# A minibinder against a Pseudomonas aeruginosa Hpt domain

The binder covers a helical surface of an Hpt domain-containing protein from Pseudomonas aeruginosa, where hydrophobic side chains lie among charged and polar ones. Helices 1 and 3 of the 94-residue binder make the contacts. All structures and binding outcomes here are computed, and none has been measured.

Target: LNQKRLQRMGAEKIHEWLILFKQHALPLLDEIDIARASQDNEKIKRAAHQLKSSCSSLGMRSASQQCAQLEQQPLSAPLPHEEITRSVAALEAWLIRKT

Starting binder: MSEEEREEEEEEEYDWLYDQLDFAYDPVKRYASKARKSGSGDIEREFRKLLKLIQRVKDSDYDPEEIEKALDRITKEALRLIRKLQKAERRRRR

The two are predicted to dock like this:
Amino acid sequence: LNQKRLQRMGAEKIHEWLILFKQHALPLLDEIDIARASQDNEKIKRAAHQLKSSCSSLGMRSASQQCAQLEQQPLSAPLPHEEITRSVAALEAWLIRKT
Amino acid sequence: MSEEEREEEEEEEYDWLYDQLDFAYDPVKRYASKARKSGSGDIEREFRKLLKLIQRVKDSDYDPEEIEKALDRITKEALRLIRKLQKAERRRRR
Repeated sequence: LNQKRLQRMGAEKIHEWLILFKQHALPLLDEIDIARASQDNEKIKRAAHQLKSSCSSLGMRSASQQCAQLEQQPLSAPLPHEEITRSVAALEAWLIRKT
Repeated sequence: MSEEEREEEEEEEYDWLYDQLDFAYDPVKRYASKARKSGSGDIEREFRKLLKLIQRVKDSDYDPEEIEKALDRITKEALRLIRKLQKAERRRRR
């Protein structure tokens, strides 16, 4: 996580962006699952590209890098689902620790 | 701090803010299409006005503080419109 950007945004903005991220990212993850099963290379690349930007915007550096790998190797790269889930949990924990 | 480090930090700040604008654009566009498909033309028009605002900010000469203020308004409006569409969709399912 990019701590400098998180502190600049503050808890309220992070909360709002996380809500929007969940609305956007969950459908894209589902699209990747479907496209991977059907070996639809171009659909995986498009979804991964959008996820990469979304992860970067929230400072989810590792997840963004995994999305970039998936964009380059859509049929063979590891899927980012677990890393995204972990990063969201970390952001939610960060929001709770506000004192 | 060297001048190169300062310039890199400023460029990274603009890059990050533009990443946020791009991120906001995608779900708003998706929801505009969803609103059209569900028969909510008034809500679609509101989403498309928001898309135009995002593009104007991207094309602007705004400094980082001005972009951040615009992003705050954009995010709040996007969430408001999403809730409005969800409410309208539930009424039609009756």

Each trial changes the baseline, the best design so far. Changed residues always belong to the binder.

## The rim and helix 3

Q: D26 rests against target H24, and K76 pairs with target E12 and E16. Do D26→E and K76→R disrupt association?

A: No, predicted association is about the same, so the baseline stays. E26 also reaches target Q50, while R76 loses the salt bridges, possibly an even trade.

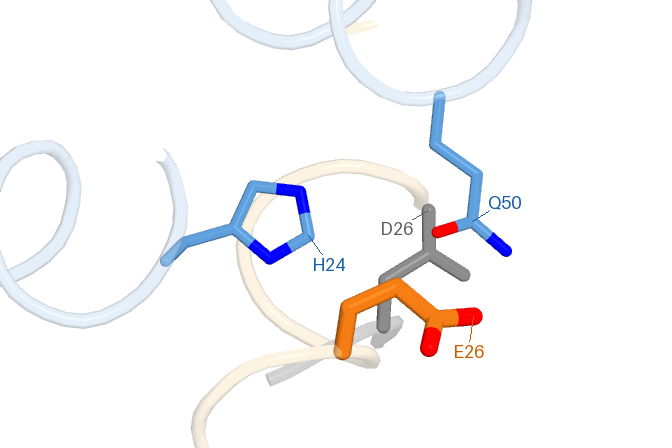
D26→E beside target H24 and Q50, with the old side chain gray, the new one orange and target residues blue. Only one of the repeated predictions is pictured each time, with dashes for its possible hydrogen bonds; the description keeps to bonds found in a majority of the models.

Q: E9 has no steady contact, and E12 grazes target R5. Weaker or stronger: the binder with E9→F and E12→D?

A: Neither, by prediction, and the baseline stands. D12 hydrogen-bonds to target R5 through the backbone, but F9 finds no lasting partner.

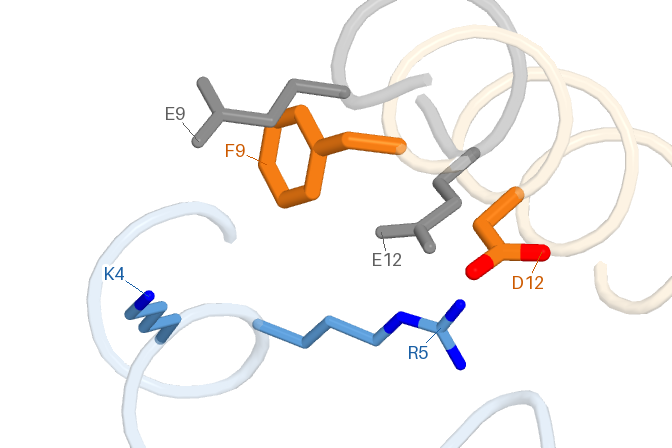
E12→D and E9→F with target K4 and R5.

Q: L71 lies against target W17, and D72 sits near the like-charged target E16. Do L71→V and D72→E make association less stable?

A: Yes, predicted stability falls, and no reliable pose emerges. Valine may pack less well, or the longer acid may increase repulsion.

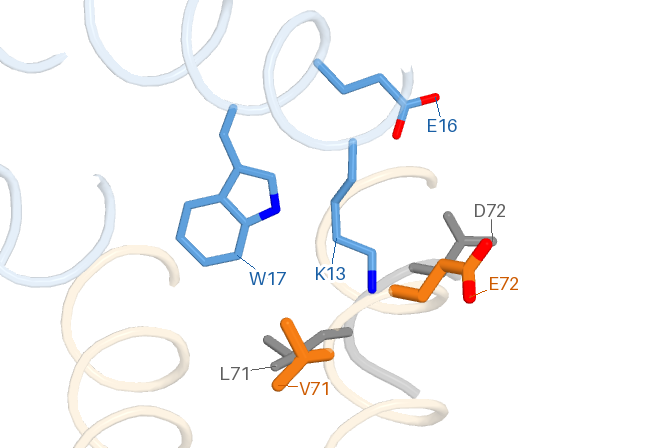
L71→V and D72→E with target K13, E16 and W17.

Q: L71 contacts target W17, and L79 covers target E16, I19 and L20. Do L71→S and L79→I disrupt association?

A: No, the prediction hardly moves, and neither is kept. S71 only brushes target K13 and W17, and I79 retains just E16. New polar bonds to target K13 may compensate.

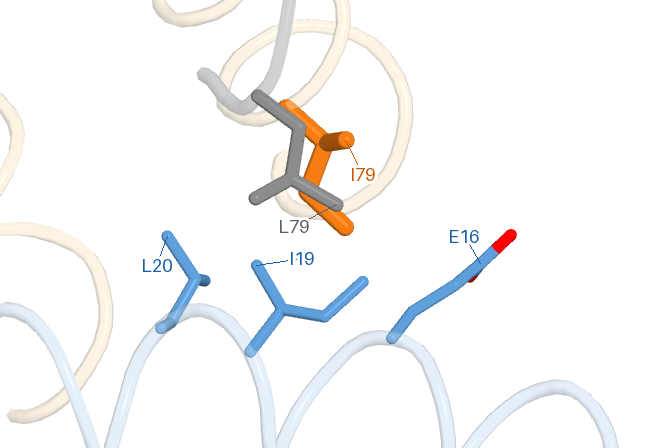
L79→I with target E16, I19 and L20.

## The middle of helix 1

Q: Q20 lies against target W17 and S57, while D42 in helix 2 has no steady contact. Weaker or stronger: the binder with Q20→L and D42→E?

A: Much stronger, by prediction, and both enter the baseline. Binder L20 keeps the same partners, and binder A24 now meets target W17. Leucine probably suits the tryptophan ring better than a polar amide does, though the changes are not tested separately.

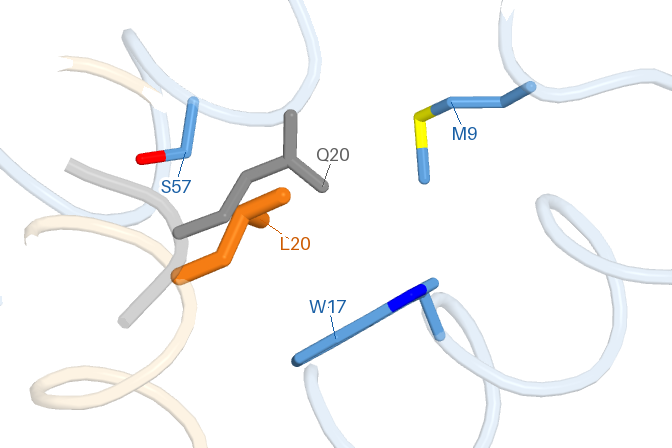
Q20→L with target M9, W17 and S57.

Q: W16 touches target R5, R8, M9 and S57, and P27 touches target H24. Do W16→Q and P27→A make association less stable?

A: No, predicted stability rises greatly, and both are carried forward. Q16 hydrogen-bonds to target R8 and the backbone of R5 and S57, while binder E12 and D19 gain salt bridges to R5. A27 contacts target L20 and H24. Glutamine may fit this polar site better, and removing proline may steady the helix.

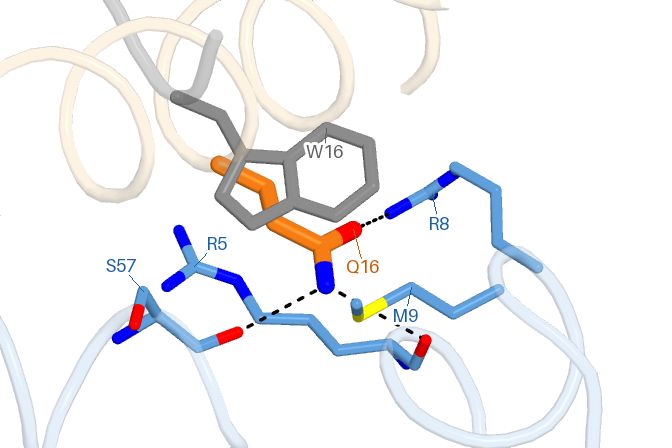
W16→Q with target R5, R8, M9 and S57.

## Helix 3 and its neighbors

Q: K76 forms a salt bridge with target E16, and Q86 hydrogen-bonds to target Q23. Do K76→D and Q86→R disrupt association?

A: Yes, predicted association suffers badly, with no dependable pose. An acid facing target E16 plausibly turns attraction into repulsion, though R86 may contribute.

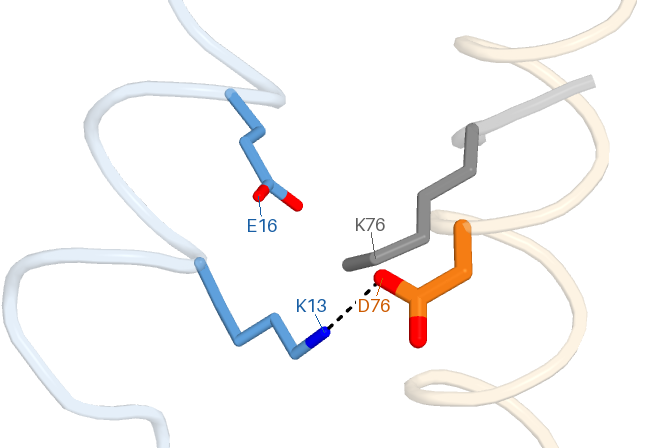
K76→D with target K13 and E16.

Q: D72 now pairs with target K13, and I82 skims target L20 and Q23. Weaker or stronger: the binder with D72→Y and I82→N?

A: Much weaker, by prediction, and the pose is uncertain. Tyrosine cannot keep the salt bridge, and asparagine may loosen the binder's own packing.

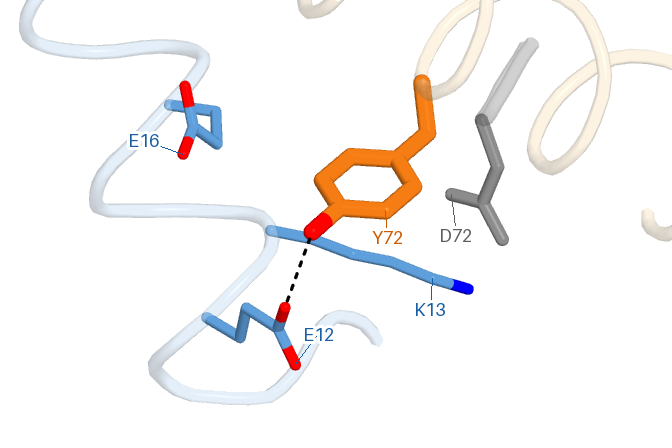
D72→Y with target E12, K13 and E16.

Q: A24 touches target W17, and Y31 hydrogen-bonds to target Q23. Do A24→K and Y31→R make association less stable?

A: Yes, predicted stability drops sharply, leaving no trustworthy pose. Lysine may crowd the tryptophan, and arginine may not reproduce tyrosine's fit.

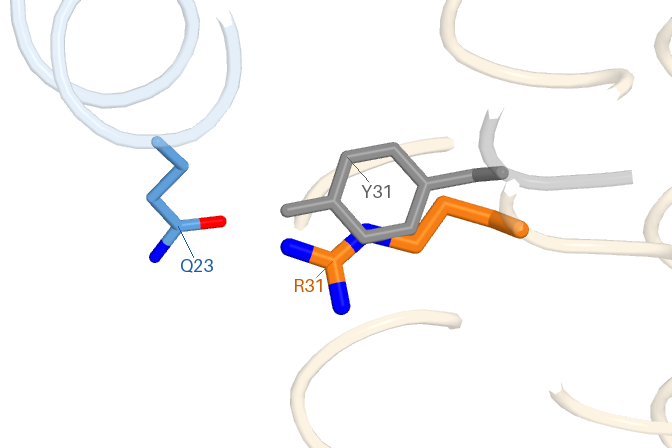
Y31→R with target Q23.

## The hydrophobic patch and its edge

Q: D19 bonds with target R5 and S56, and F23 nestles among target W17, L20, F21, H24 and S54. Do D19→K and F23→L disrupt association?

A: Yes, severely in the prediction. K19 keeps target S56 but loses the R5 salt bridge, and L23 no longer reaches target L20. Charge reversal and a less filled pocket could both matter.

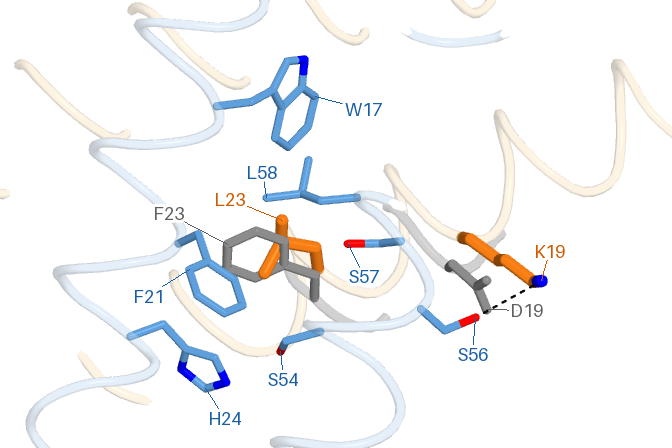
F23→L and D19→K with target W17, F21, H24, S54, S56 and S57.

Q: Binder L20 contacts target M9, W17 and S57, with F23 in the adjoining pocket. Weaker or stronger: the binder with L20→F and F23→Y?

A: Much weaker, by prediction, with no convincing pose. The added ring may not fit, or tyrosine's hydroxyl may be buried without a partner.

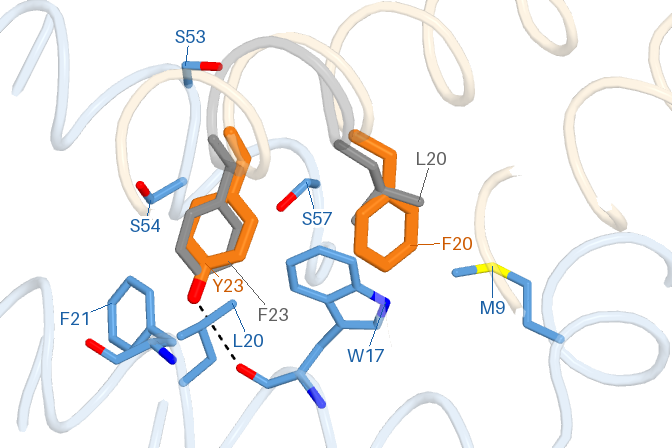
F23→Y and L20→F with target M9, W17, L20, F21 and S54.

Q: R30 leans on target P27, and I82 lightly touches target L20 and Q23. Do R30→L and I82→H make association less stable?

A: Yes, predicted stability is far lower. L30 retains target P27. H82 hydrogen-bonds to target Q23, but binder Q86 loses its bond there and Y31 its backbone bond, so histidine may displace better partners.

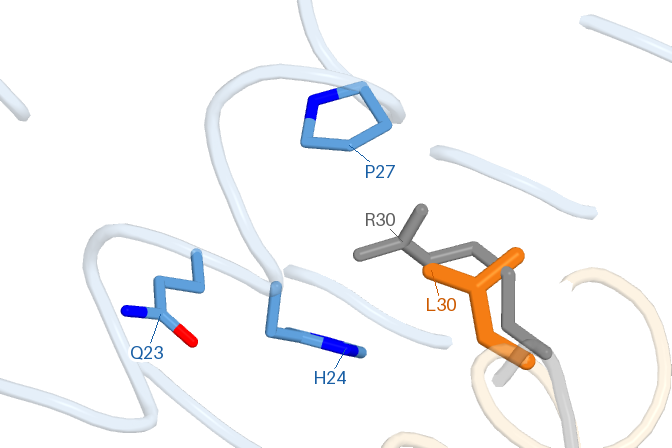
R30→L with target Q23, H24 and P27.

## Around target R5 and R8

Q: E12 pairs with target R5, and Q16 hydrogen-bonds to target R5, R8 and S57. Do E12→D and Q16→F disrupt association?

A: Yes, predicted association is heavily impaired. D12 has no steady partner. F16 rests on target R5 and M9, but its ring cannot supply glutamine's hydrogen bonds, a likely cost.

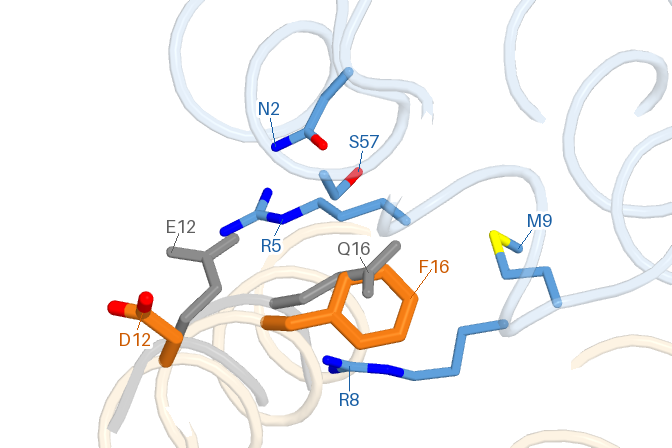
Q16→F and E12→D with target R5, R8, M9 and S57.

Q: Q16 bonds to target R5, R8 and S57, and binder L20 contacts target M9, W17 and S57. Weaker or stronger: the binder with Q16→K and L20→Y?

A: Much weaker, by prediction. K16 bonds to target S56 instead, Y20 loses target M9, and the salt bridges to R5 disappear. Lysine probably sits poorly beside arginines, and tyrosine may be too bulky.

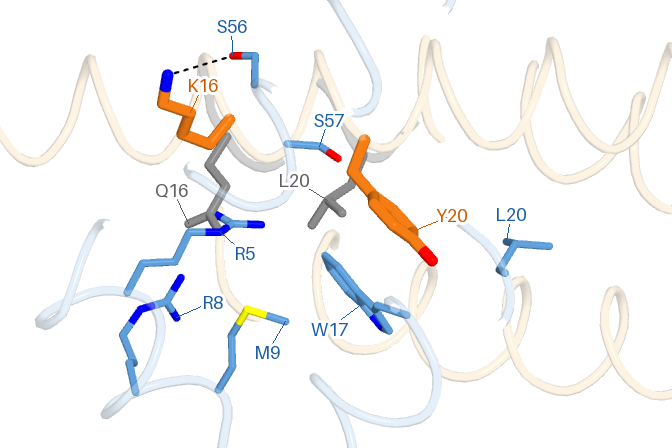
Q16→K and L20→Y with target R5, R8, M9, W17, S56 and S57.

Q: E13 lies along target R8, and F23 fills the pocket by target W17 and F21. Do E13→D and F23→I make association less stable?

A: Yes, predicted stability falls steeply. D13 gains a salt bridge to target R8, but I23 misses target F21, and Q16 loses contacts. Isoleucine may be a poor substitute for the flat ring.

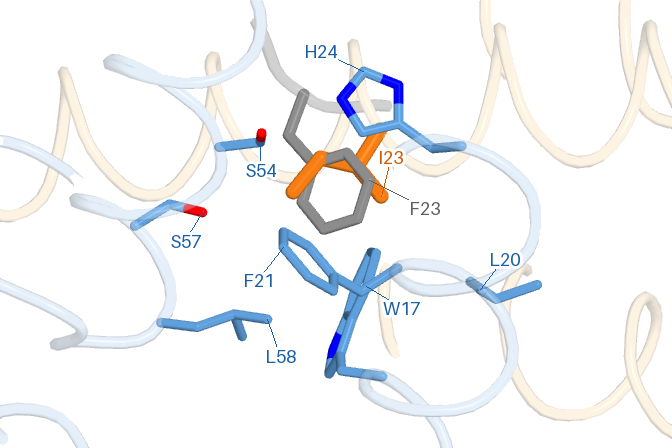
F23→I with target W17, L20, F21, H24 and S54.

Q: E13 touches target R8, and R30 touches target P27. Do E13→L and R30→V disrupt association?

A: Yes, the predicted loss is large. L13 still meets target R8, but V30 has no steady contact, and salt bridges to target R5 and K13 are lost. Removing charges that complement the target may be responsible.

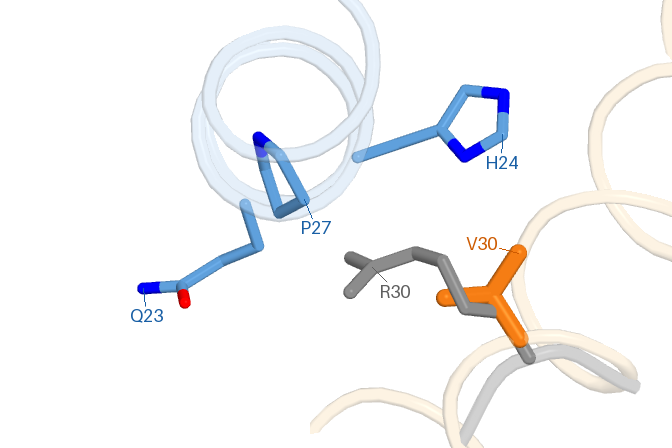
R30→V with target Q23, H24 and P27.

Q: E12 pairs with target R5, and L71 lies against target W17. Weaker or stronger: the binder with E12→R and L71→E?

A: Much weaker, by prediction. R12 sits near the positive target K4, E71 only grazes target W17, and Q16's bonds rearrange. Repulsion seems likely to contribute, since reduced contact at position 71 is tolerated in the L71→S trial.

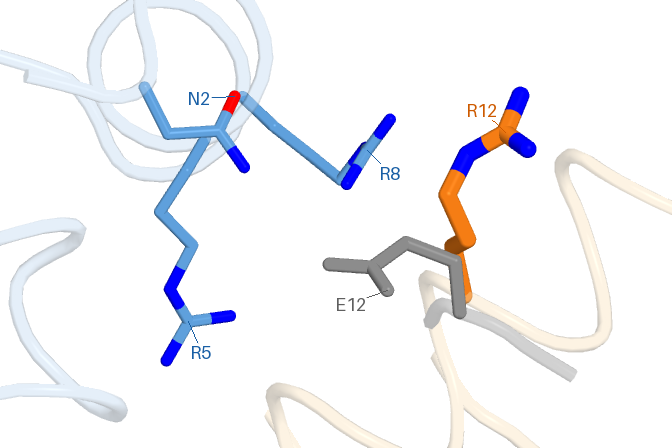
E12→R with target N2, R5 and R8.

Q: E12 pairs with target R5, while R56 in helix 2 has no steady contact. Do E12→D and R56→E make association less stable?

A: No, predicted stability improves, and both join the baseline. D12 forms salt bridges with target R5 and R8, and E56 stays out of contact. Aspartate brings no gain in its earlier pairings, so it may depend on Q16, or E56 may help indirectly.

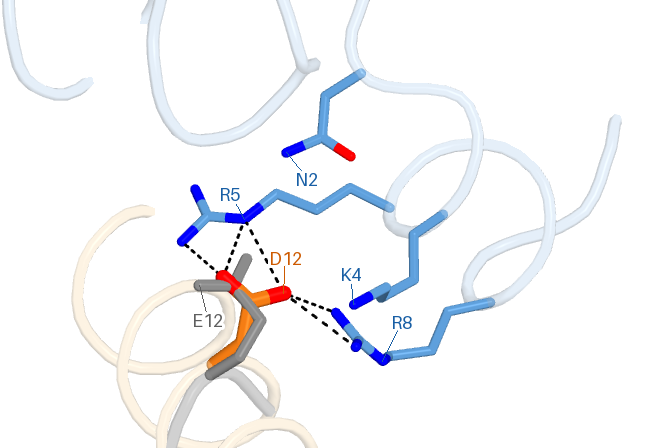
E12→D with target K4, R5 and R8.

## What the target wants

The best design carries E12→D, W16→Q, Q20→L, P27→A, D42→E and R56→E, and is predicted to bind far better than the starting binder.

Final binder: MSEEEREEEEEDEYDQLYDLLDFAYDAVKRYASKARKSGSGEIEREFRKLLKLIQEVKDSDYDPEEIEKALDRITKEALRLIRKLQKAERRRRR

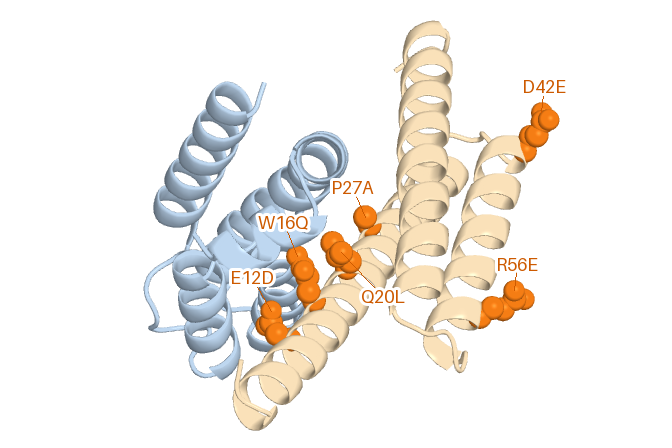
The final complex, with the target pale blue, the binder pale orange and side chains that differ from the start as orange spheres.

Since changes come in pairs, individual preferences are inferences. On helix 1, the predictions favor a hydrophobic center of L20, F23 and small alanines at 24 and 27, facing the patch around target W17. Toward target R5 and R8, they favor acids at 12, 13 and 19, with glutamine supplying hydrogen bonds at 16.

At the edges, they favor keeping binder R30 near target E31, Y31 and Q86 on target Q23, D72 near target K13, and K76 opposite target E16. Positions 71 and 79 appear more forgiving.

The predictions argue against positive charge at 12, 16 or 19, an acid at 76, aromatic rings at 16 or 20, and replacing F23 or I82.